Side-chain replacements in a minibinder against a Lutibacter protein

The target is a Por secretion system C-terminal sorting domain-containing protein from Lutibacter, possibly a single domain of it: MKNLIKKSVLGLLLVTATLANANVNFENIRIFTGNTKSLNLELKNNDGGLEIFIKDIYGVELYKEEFNGTKFSKKFDLNLLPDGNYVVEIEGQTKINLLPFKVTGSKVEVLEMKKEIIYKPIIRIENDLVFVSKFSLNKEQLKIAFYDANDNILLEEKLSNDIMQGKIINISQLSKGEYRLVAKDSNRRYVHQIVK

The starting design is an 85-residue minibinder: SREDYLRELRRAIKTPPASRSESLSRTLRRMLGNGVSPDEVYEMFIRVIREMLRNPDDDYEDLNDDNRRRRRRRRDFDDDDDFDD

Co-folded model of the target and the binder:
Amino acid sequence: MKNLIKKSVLGLLLVTATLANANVNFENIRIFTGNTKSLNLELKNNDGGLEIFIKDIYGVELYKEEFNGTKFSKKFDLNLLPDGNYVVEIEGQTKINLLPFKVTGSKVEVLEMKKEIIYKPIIRIENDLVFVSKFSLNKEQLKIAFYDANDNILLEEKLSNDIMQGKIINISQLSKGEYRLVAKDSNRRYVHQIVK
Amino acid sequence: SREDYLRELRRAIKTPPASRSESLSRTLRRMLGNGVSPDEVYEMFIRVIREMLRNPDDDYEDLNDDNRRRRRRRRDFDDDDDFDD
């Protein structure tokens, strides 16, 4: 049975000091709980415009905020969240930080050992060379495909399944026109448009 | 040291294409194992990649208009069906 009753008196979460002290796993991000059913997020941003989400395990966006500054600090009121597993997702220009947490009754627990960083693929074009690379901490393979304007495939390849994955594509002999490089892993898809 | 890692990465990226990914990955794994943060590893990796782009002297995947294939099944990568190869 799920009750979405807004009771500020009942939303209090007690977090002991010993449990709250071990929350720094990423250089510029602090996430921690207090004595209420709440989550504190503090970060120093060096990754361009950020999108900050809270999602459930099905990827449903429960909260979304855009942030373009350098220092972010916010306390999230979680009183209406049912028991379950959730994730704070911080997406910048180069990487996505995943900060999972669990709600049990009035208790909020940051899952320190399950924090992740996903680095986005690098896609650059210089002198008719298309460069794609991936710094893949979990070694998940990047799949790439290169298309012309009519969706014909010019190249389709799975990159290596190691920490470094990359490919250089020489397009100097292609006709002038619009092309696109699509890169995909199990969860995310990246598209880069190219005008020759 | 940072300079030693950069030197190793530069050497690894000039390895012939068949073994370049393994050489780079080995160096990156050693940096992580020695306690270099993932953000710092990523920054050094990007730096070396940028240097490589200025001196592109490797085998590339050369494409021309004859490489076109019309074997897509009306579905793109979003469908997650089998990805040949």
């Amino acid at each position: 049975m799920k009750n979405l009753i807004k009771k500020s008196v009942l939303g209090l979460l007690l977090v002991t000091a010993t449990l709250a002290n071990a929350n720094v796993n990423f250089e510029n991000i602090r996430i921690f709980t207090g004595n209420t059913k709440s989550l504190n997020l503090e970060l120093k941003n060096n990754d361009g415009g950020l999108e900050i989400f809270i999602k459930d395990i099905y990827g449903v966006e429960l909260y979304k905020e855009e942030f373009n500054g350098t220092k972010f600090s916010k306390k999230f009121d979680l009183n209406l969240l049912p028991d379950g597993n959730y994730v704070v997702e911080i997406e910048g220009q180069t990487k996505i930080n995943l900060l999972p947490f669990k709600v049990t009754g009035s208790k909020v627990e940051v899952l320190e050992m399950k924090k992740e960083i996903i680095y986005k693929p690098i896609i650059r074009i210089e002198n008719d060379l298309v460069f794609v690379s991936k710094f893949s901490l979990n070694k998940e393979q990047l799949k790439i495909a290169f298309y012309d304007a009519n969706d014909n495939i010019l190249l389709e390849e799975k990159l290596s399944n190691d920490i470094m994955q990359g490919k250089i594509i020489n397009i100097s002999q292609l006709s002038k026109g619009e092309y696109r490089l699509v890169a995909k892993d199990s969860n995310r898809r990246y598209v880069h448009q190219i005008v020759k | 040291s940072r300079e030693d890692y950069l030197r190793e990465l530069r050497r690894a990226i000039k390895t012939p294409p068949a073994s370049r990914s393994e050489s780079l990955s080995r160096t990156l794994r050693r940096m992580l194992g020695n306690g270099v943060s993932p953000d710092e590893v990523y920054e050094m990796f990007i730096r070396v990649i940028r240097e490589m782009l200025r001196n592109p002297d490797d085998d590339y995947e050369d494409l021309n208009d004859d490489n076109r294939r019309r074997r897509r099944r009306r579905r793109d990568f979003d469908d997650d069906d089998d990805f040949d190869d």

The site consists mainly of target strands. The binder's second and third helices cover target Tyr119, Ile122, Phe131, Phe135 and Met164, while a long loop pairs with the target backbone at Ile168, Asn170 and Ile153. Both the structures and the binding outcomes drawn from them are computed, not measured. Each round replaces binder residues in the best design so far and is compared with that design.

The first round changes valine 41 to threonine and arginine 72 to phenylalanine. In simulations, the variant binds about as favorably as the starting design, which stays in place. In helix 3, Thr41 rests on target Phe135 as the similarly shaped valine did. In the loop, Phe72 gives up arginine's packing on target Ile153 and only grazes Glu156, and the pose shifts.

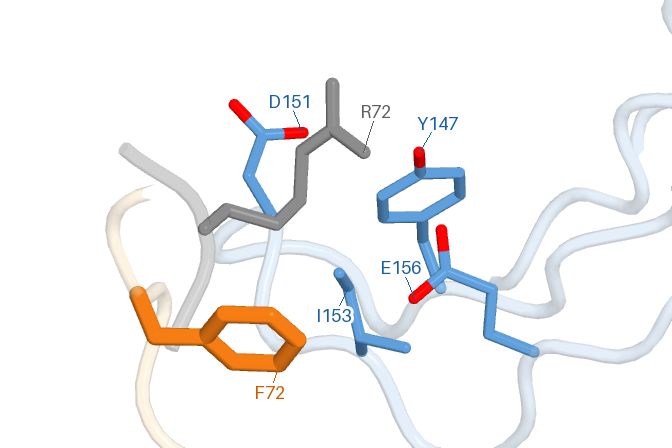
Arginine 72 to phenylalanine near target Ile153 and Glu156, with the old side chain gray, the new one orange and target residues blue. Here and below, any dashes link polar atoms that lie close in one sampled model; a bond that most other predictions lack is treated as absent in the text.

Next come three loop replacements: arginine 68 to alanine, aspartate 78 to tyrosine and aspartate 85 to tyrosine. Computed affinity is on par with the starting design, so none is kept. Ala68 still touches target Leu154 but loses the salt bridge to Asp148, while Tyr78 loses one to target Arg189, which Tyr85 merely brushes. The pose shifts, and new packing by binder Pro38 and Phe83 may compensate.

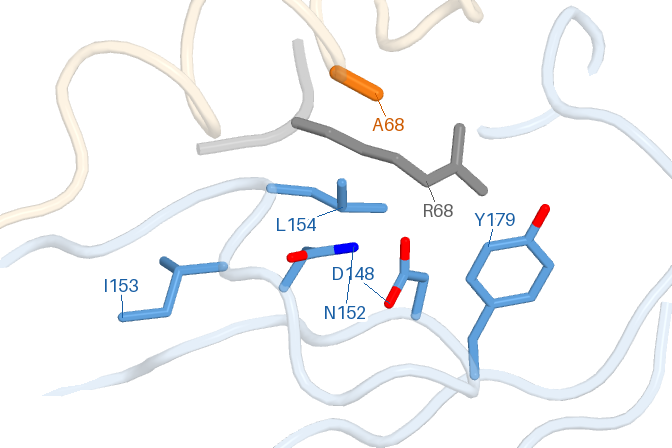
Arginine 68 to alanine, with target Asp148, Asn152 and Leu154.

Given valine 41 to leucine and leucine 53 to lysine, the model expects improved binding, and both are carried forward. Leu41 remains on target Phe135. Just past helix 3, Lys53 loses leucine's packing on target Arg124 and scarcely reaches Phe131. However, the backbones of binder Ile49 and Met52 now hydrogen-bond to Arg124, and binder Arg50 no longer crowds that positive charge. This rearrangement may explain the gain, though neither replacement can be credited alone.

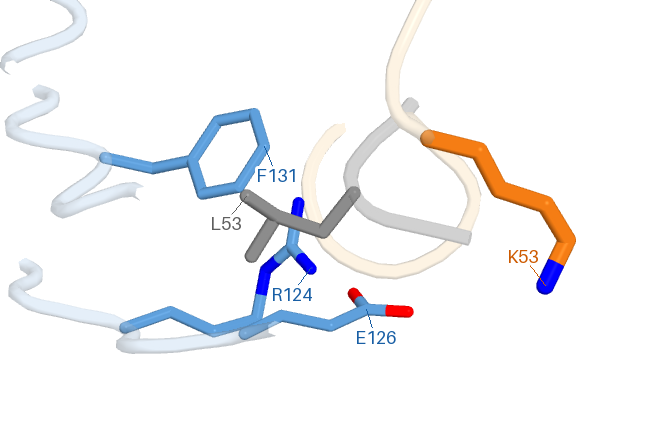
Leucine 53 to lysine, with target Arg124, Glu126 and Phe131.

Changing leucine 41 to alanine and asparagine 67 to serine is predicted to make the binder stick far more tightly, and this becomes the best design so far. Ala41 has only slight contact with target Phe135, and Ser67, in the loop, loosens asparagine's contact with target Leu154. Binder Leu32 also leaves target Leu137. Smaller side chains might ease the fit, but the contacts themselves do not explain the gain.

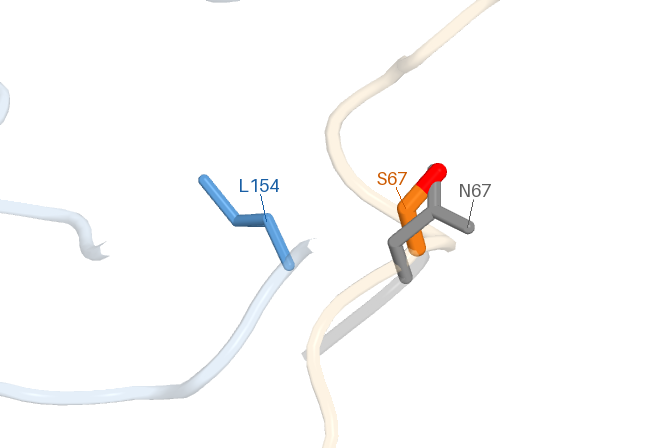
Asparagine 67 to serine, beside target Leu154.

The following round combines glutamate 40 to threonine, arginine 75 to glutamate and phenylalanine 77 to tryptophan. The modelled complex is about as favorable as before, and the variant is set aside. Glu40 in helix 3 and Arg75 in the loop were marginal, but Phe77 lay against a broad target patch including Ala145, Val182 and Lys184. None of the new residues makes steady contact, suggesting that this patch contributes little.

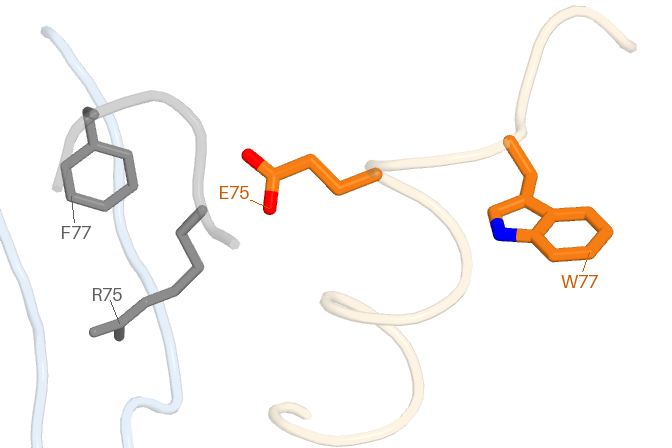
Phenylalanine 77 to tryptophan and arginine 75 to glutamate, with the old binder laid onto the new pose and no target residue near enough to draw.

With arginine 54 to lysine and arginine 75 to glutamate, in silico affinity matches the best design so far, which is retained. Lys54 lies on target Leu129 as arginine did, consistent with both offering a long aliphatic stem. Glu75 again finds no steady partner, while binder Arg71 gains a hydrogen bond to the backbone of target Leu154.

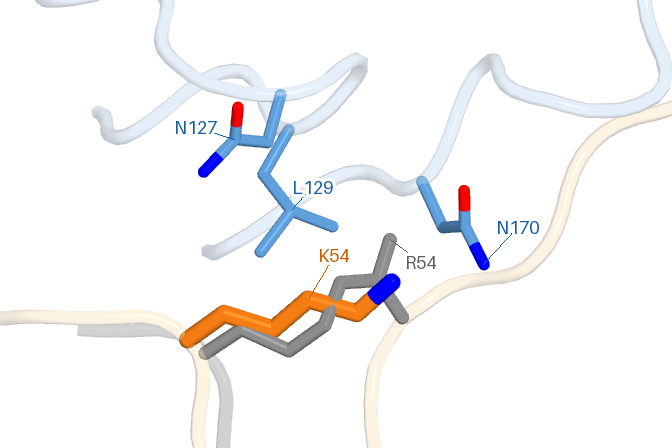
Arginine 54 to lysine, with target Asn127, Leu129 and Asn170.

For serine 25 to threonine with glutamate 40 to arginine, the model expects greatly diminished binding, and the pair is dropped. In helix 2, Ser25 touched target Asp162 and hydrogen-bonded to the backbone of Met164. Thr25 does neither and instead sits on target Ile163, which binder Arg29 vacates. Arg40 gains a salt bridge with target Glu27. Threonine's extra methyl may fit poorly, although the arginine could also contribute.

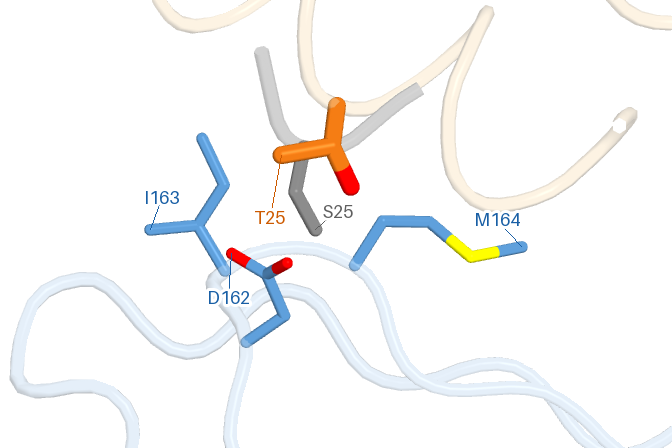
Serine 25 to threonine, with target Asp162, Ile163 and Met164.

Replacing arginine 70 with methionine and arginine 75 with phenylalanine is predicted to leave the binder sticking much as before, so neither is adopted. Met70 loses a faint contact with target Asn152, and Phe75 settles against target Glu156. Both loop positions appear peripheral.

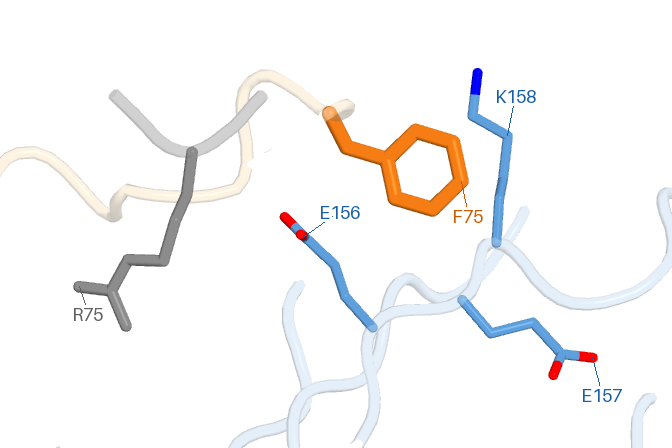
Arginine 75 to phenylalanine near target Glu156, Glu157 and Lys158, with the old binder laid onto the new pose.

Another round pairs aspartate 39 to tyrosine with tyrosine 60 to phenylalanine. In simulations, the variant binds far less favorably and is discarded. Asp39, early in helix 3, formed a salt bridge with target Lys95 and hydrogen bonds with Tyr119, while Tyr60 in the loop covered target Leu129 and Ile168. The variant has no reliable placement, so its contacts cannot be read. Exchanging a small paired acid for a bulky neutral ring is the more drastic change and a plausible cause.

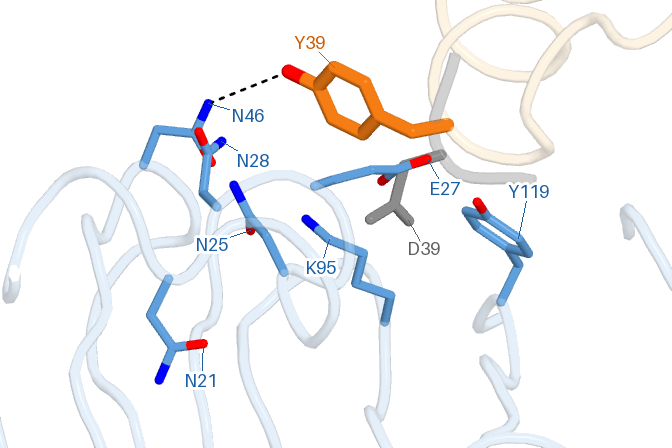
Aspartate 39 to tyrosine, with target residues including Asn25, Lys95 and Tyr119.

After glutamate 61 to aspartate and phenylalanine 77 to tyrosine, computed affinity is essentially level, and the best design so far stands. The shorter Asp61 keeps the loop's salt bridge to target Lys167 and backbone pairing with Asn170, but loses contact with Leu155 and pairing with Ile168. Either acid seems adequate. Tyr77 leaves its patch, as tryptophan did.

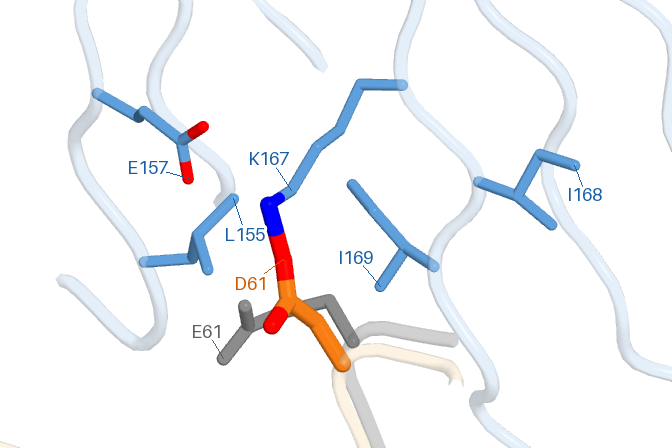
Glutamate 61 to aspartate, with target Leu155, Glu157, Lys167 and Ile168.

Given aspartate 39 to phenylalanine, isoleucine 49 to methionine and arginine 71 to methionine, the model expects much weaker binding, and none is retained. Ile49 had a backbone hydrogen bond to target Arg124, and Arg71 lightly touched target Asp151 and Asn152. Again the binder cannot be placed with confidence. Both variants with a ring at position 39 behave this way, which implicates the loss of Asp39 without isolating it.

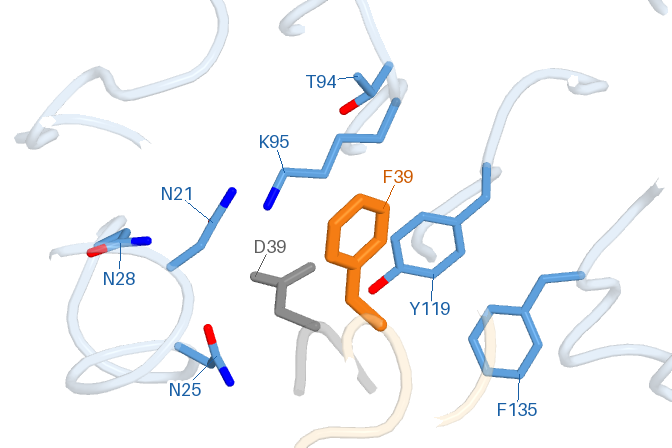
Aspartate 39 to phenylalanine near target Lys95, Tyr119 and Phe135, with the variant laid onto the earlier design's pose.

Together, serine 25 to aspartate, tyrosine 42 to phenylalanine and leucine 63 to valine are predicted to loosen the binder's hold greatly, and they are rejected. Asp25 puts a negative charge beside target Asp162, whose salt bridge to binder Arg29 disappears. In helix 3, Phe42 keeps most of tyrosine's neighbors but loses target Ile122. In the loop, Val63 reaches target Ile171 but no longer Phe146, Leu154 or Leu155. Charge repulsion and a less filled hydrophobic pocket may both matter.

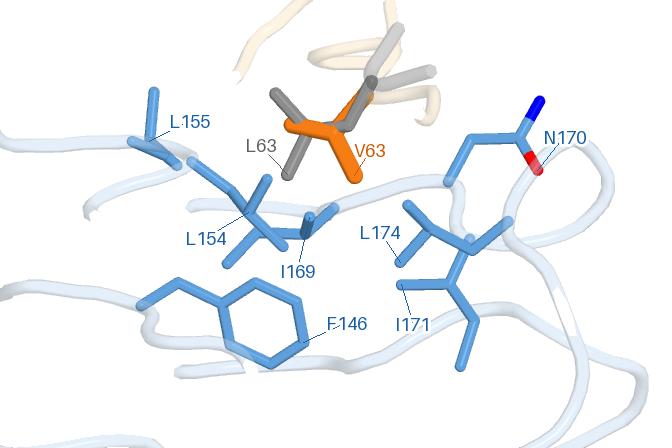
Leucine 63 to valine, with target Phe146, Leu154, Leu155, Ile169 and Leu174.

The next variant carries tyrosine 42 to arginine, isoleucine 49 to tyrosine and aspartate 65 to isoleucine. It binds far less favorably in simulations and is not taken further. Arg42 retains target Tyr119 and Phe135 but loses Thr94 and Ile122. Ile65, a nonpolar loop residue, forfeits aspartate's hydrogen bonds to target Ser175. Tyr49 adds contacts with target Phe131, Val132 and Ser133, yet the pose shifts and binder Phe45 leaves Phe135. The additions apparently do not offset the losses.

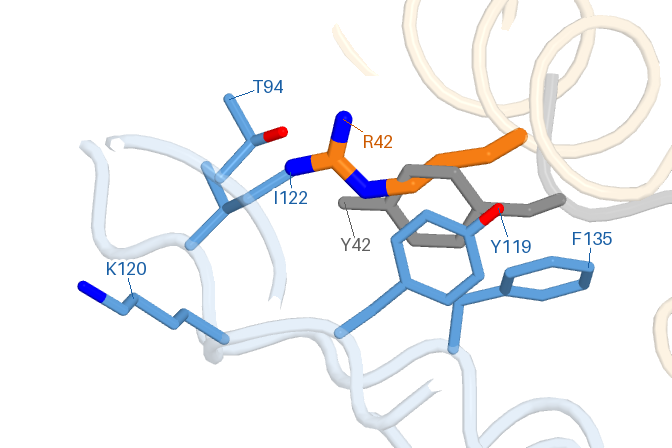
Tyrosine 42 to arginine, with target Thr94, Tyr119, Ile122 and Phe135.

With serine 25 to glycine, glutamate 40 to aspartate and arginine 71 to alanine, in silico affinity improves, and all three are carried forward. Gly25 gives up serine's hydrogen bond to target Met164, while Asp40 has no steady contact and Ala71 skims target Asp151 to Ile153. Elsewhere, binder Leu32 and Ala41 close onto target Phe135, Lys53 meets target Glu126, and Arg29 moves away from the like charge of target Lys139. Considering the threonine and aspartate variants, small size may matter more than hydrogen bonding at position 25, though no variant tests this alone.

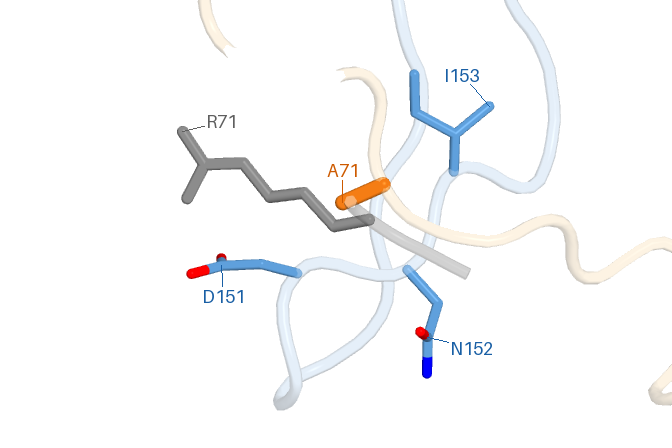
Arginine 71 to alanine, with target Asp151, Asn152 and Ile153.

For lysine 53 to valine with tyrosine 60 to proline, the model expects sharply diminished binding, so neither is kept. Lys53, although near target Arg124, formed a salt bridge with Glu126, whereas Val53 only brushes target Phe131. Pro60 keeps target Ile168 but loses Leu129, and its rigid backbone may disturb the neighboring pairing. Binder Leu32 also comes off target Phe135. Either replacement could be responsible.

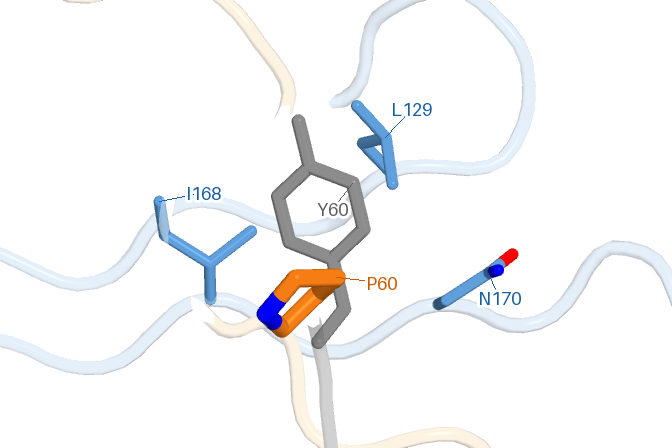
Tyrosine 60 to proline, with target Leu129, Ile168 and Asn170.

Changing serine 21 to asparagine and arginine 50 to aspartate is predicted to make the binder stick less tightly, and the pair is left behind. In helix 2, Asn21 preserves the hydrogen bond to the backbone of target Gly166 and adds packing on Met164. In helix 3, Asp50 turns a glancing contact with target Arg124 into a salt bridge. However, binder Lys53 loses its packing on target Glu126, and binder Arg54 and Asp62 lose contacts with target Asn170, which may outweigh those gains.

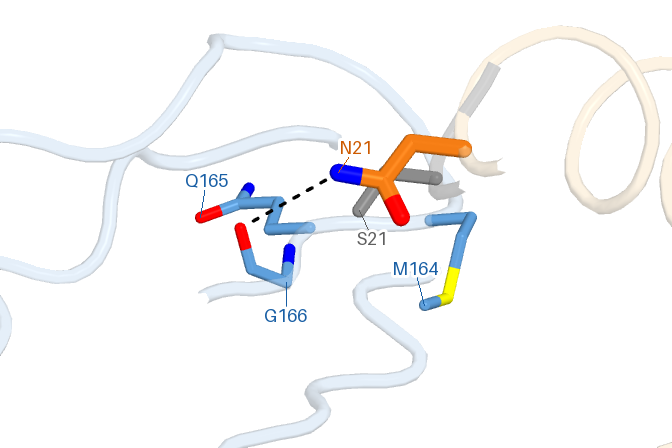
Serine 21 to asparagine, with target Met164, Gln165 and Gly166.

The best design overall differs from the start at Gly25, Asp40, Ala41, Lys53, Ser67 and Ala71. It has a confidently modelled interface and is predicted to bind far better than the starting design: SREDYLRELRRAIKTPPASRSESLGRTLRRMLGNGVSPDDAYEMFIRVIREMKRNPDDDYEDLNDDSRRRARRRRDFDDDDDFDD

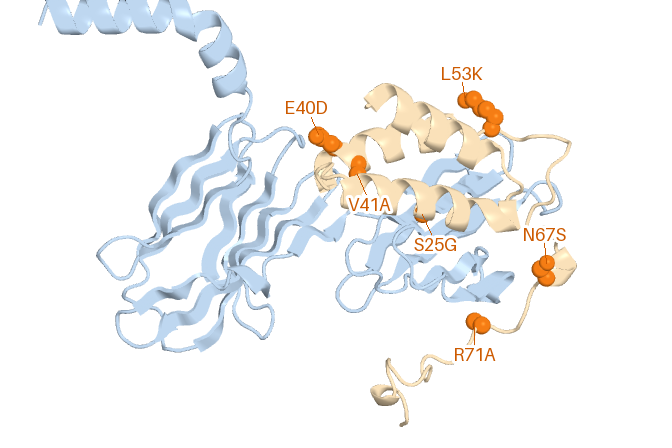
The final complex, with the target pale blue, the binder pale orange and side chains that differ from the start shown as orange spheres.

The predictions favor a binder that covers the target's Tyr119, Ile122, Phe135 and Met164 with hydrophobic and aromatic helical side chains, here Leu24, Leu28, Leu32, Tyr42, Phe45 and Ile46. Around these, binder Asp39 pairs with target Lys95, Arg29 with target Asp162, and Lys53 with target Glu126. In the loop, they favor Tyr60 over target Leu129 and Ile168, an acid at 61 facing target Lys167, leucine at 63 filling the pocket by target Phe146, and Asp65 bonding to target Ser175, with backbone pairing to target Asn170 preserved. Small residues suit binder positions 25, 41 and 67, while the sampled positions from 70 onward appear largely tolerant.

Since replacements always came in groups, the cautions are inferences. The predictions disfavor rings at binder position 39, threonine or aspartate at 25, and changes that strip contacts from positions 42, 53, 60, 63 or 65. They also suggest that a new salt bridge is worth little when established contacts are lost alongside it.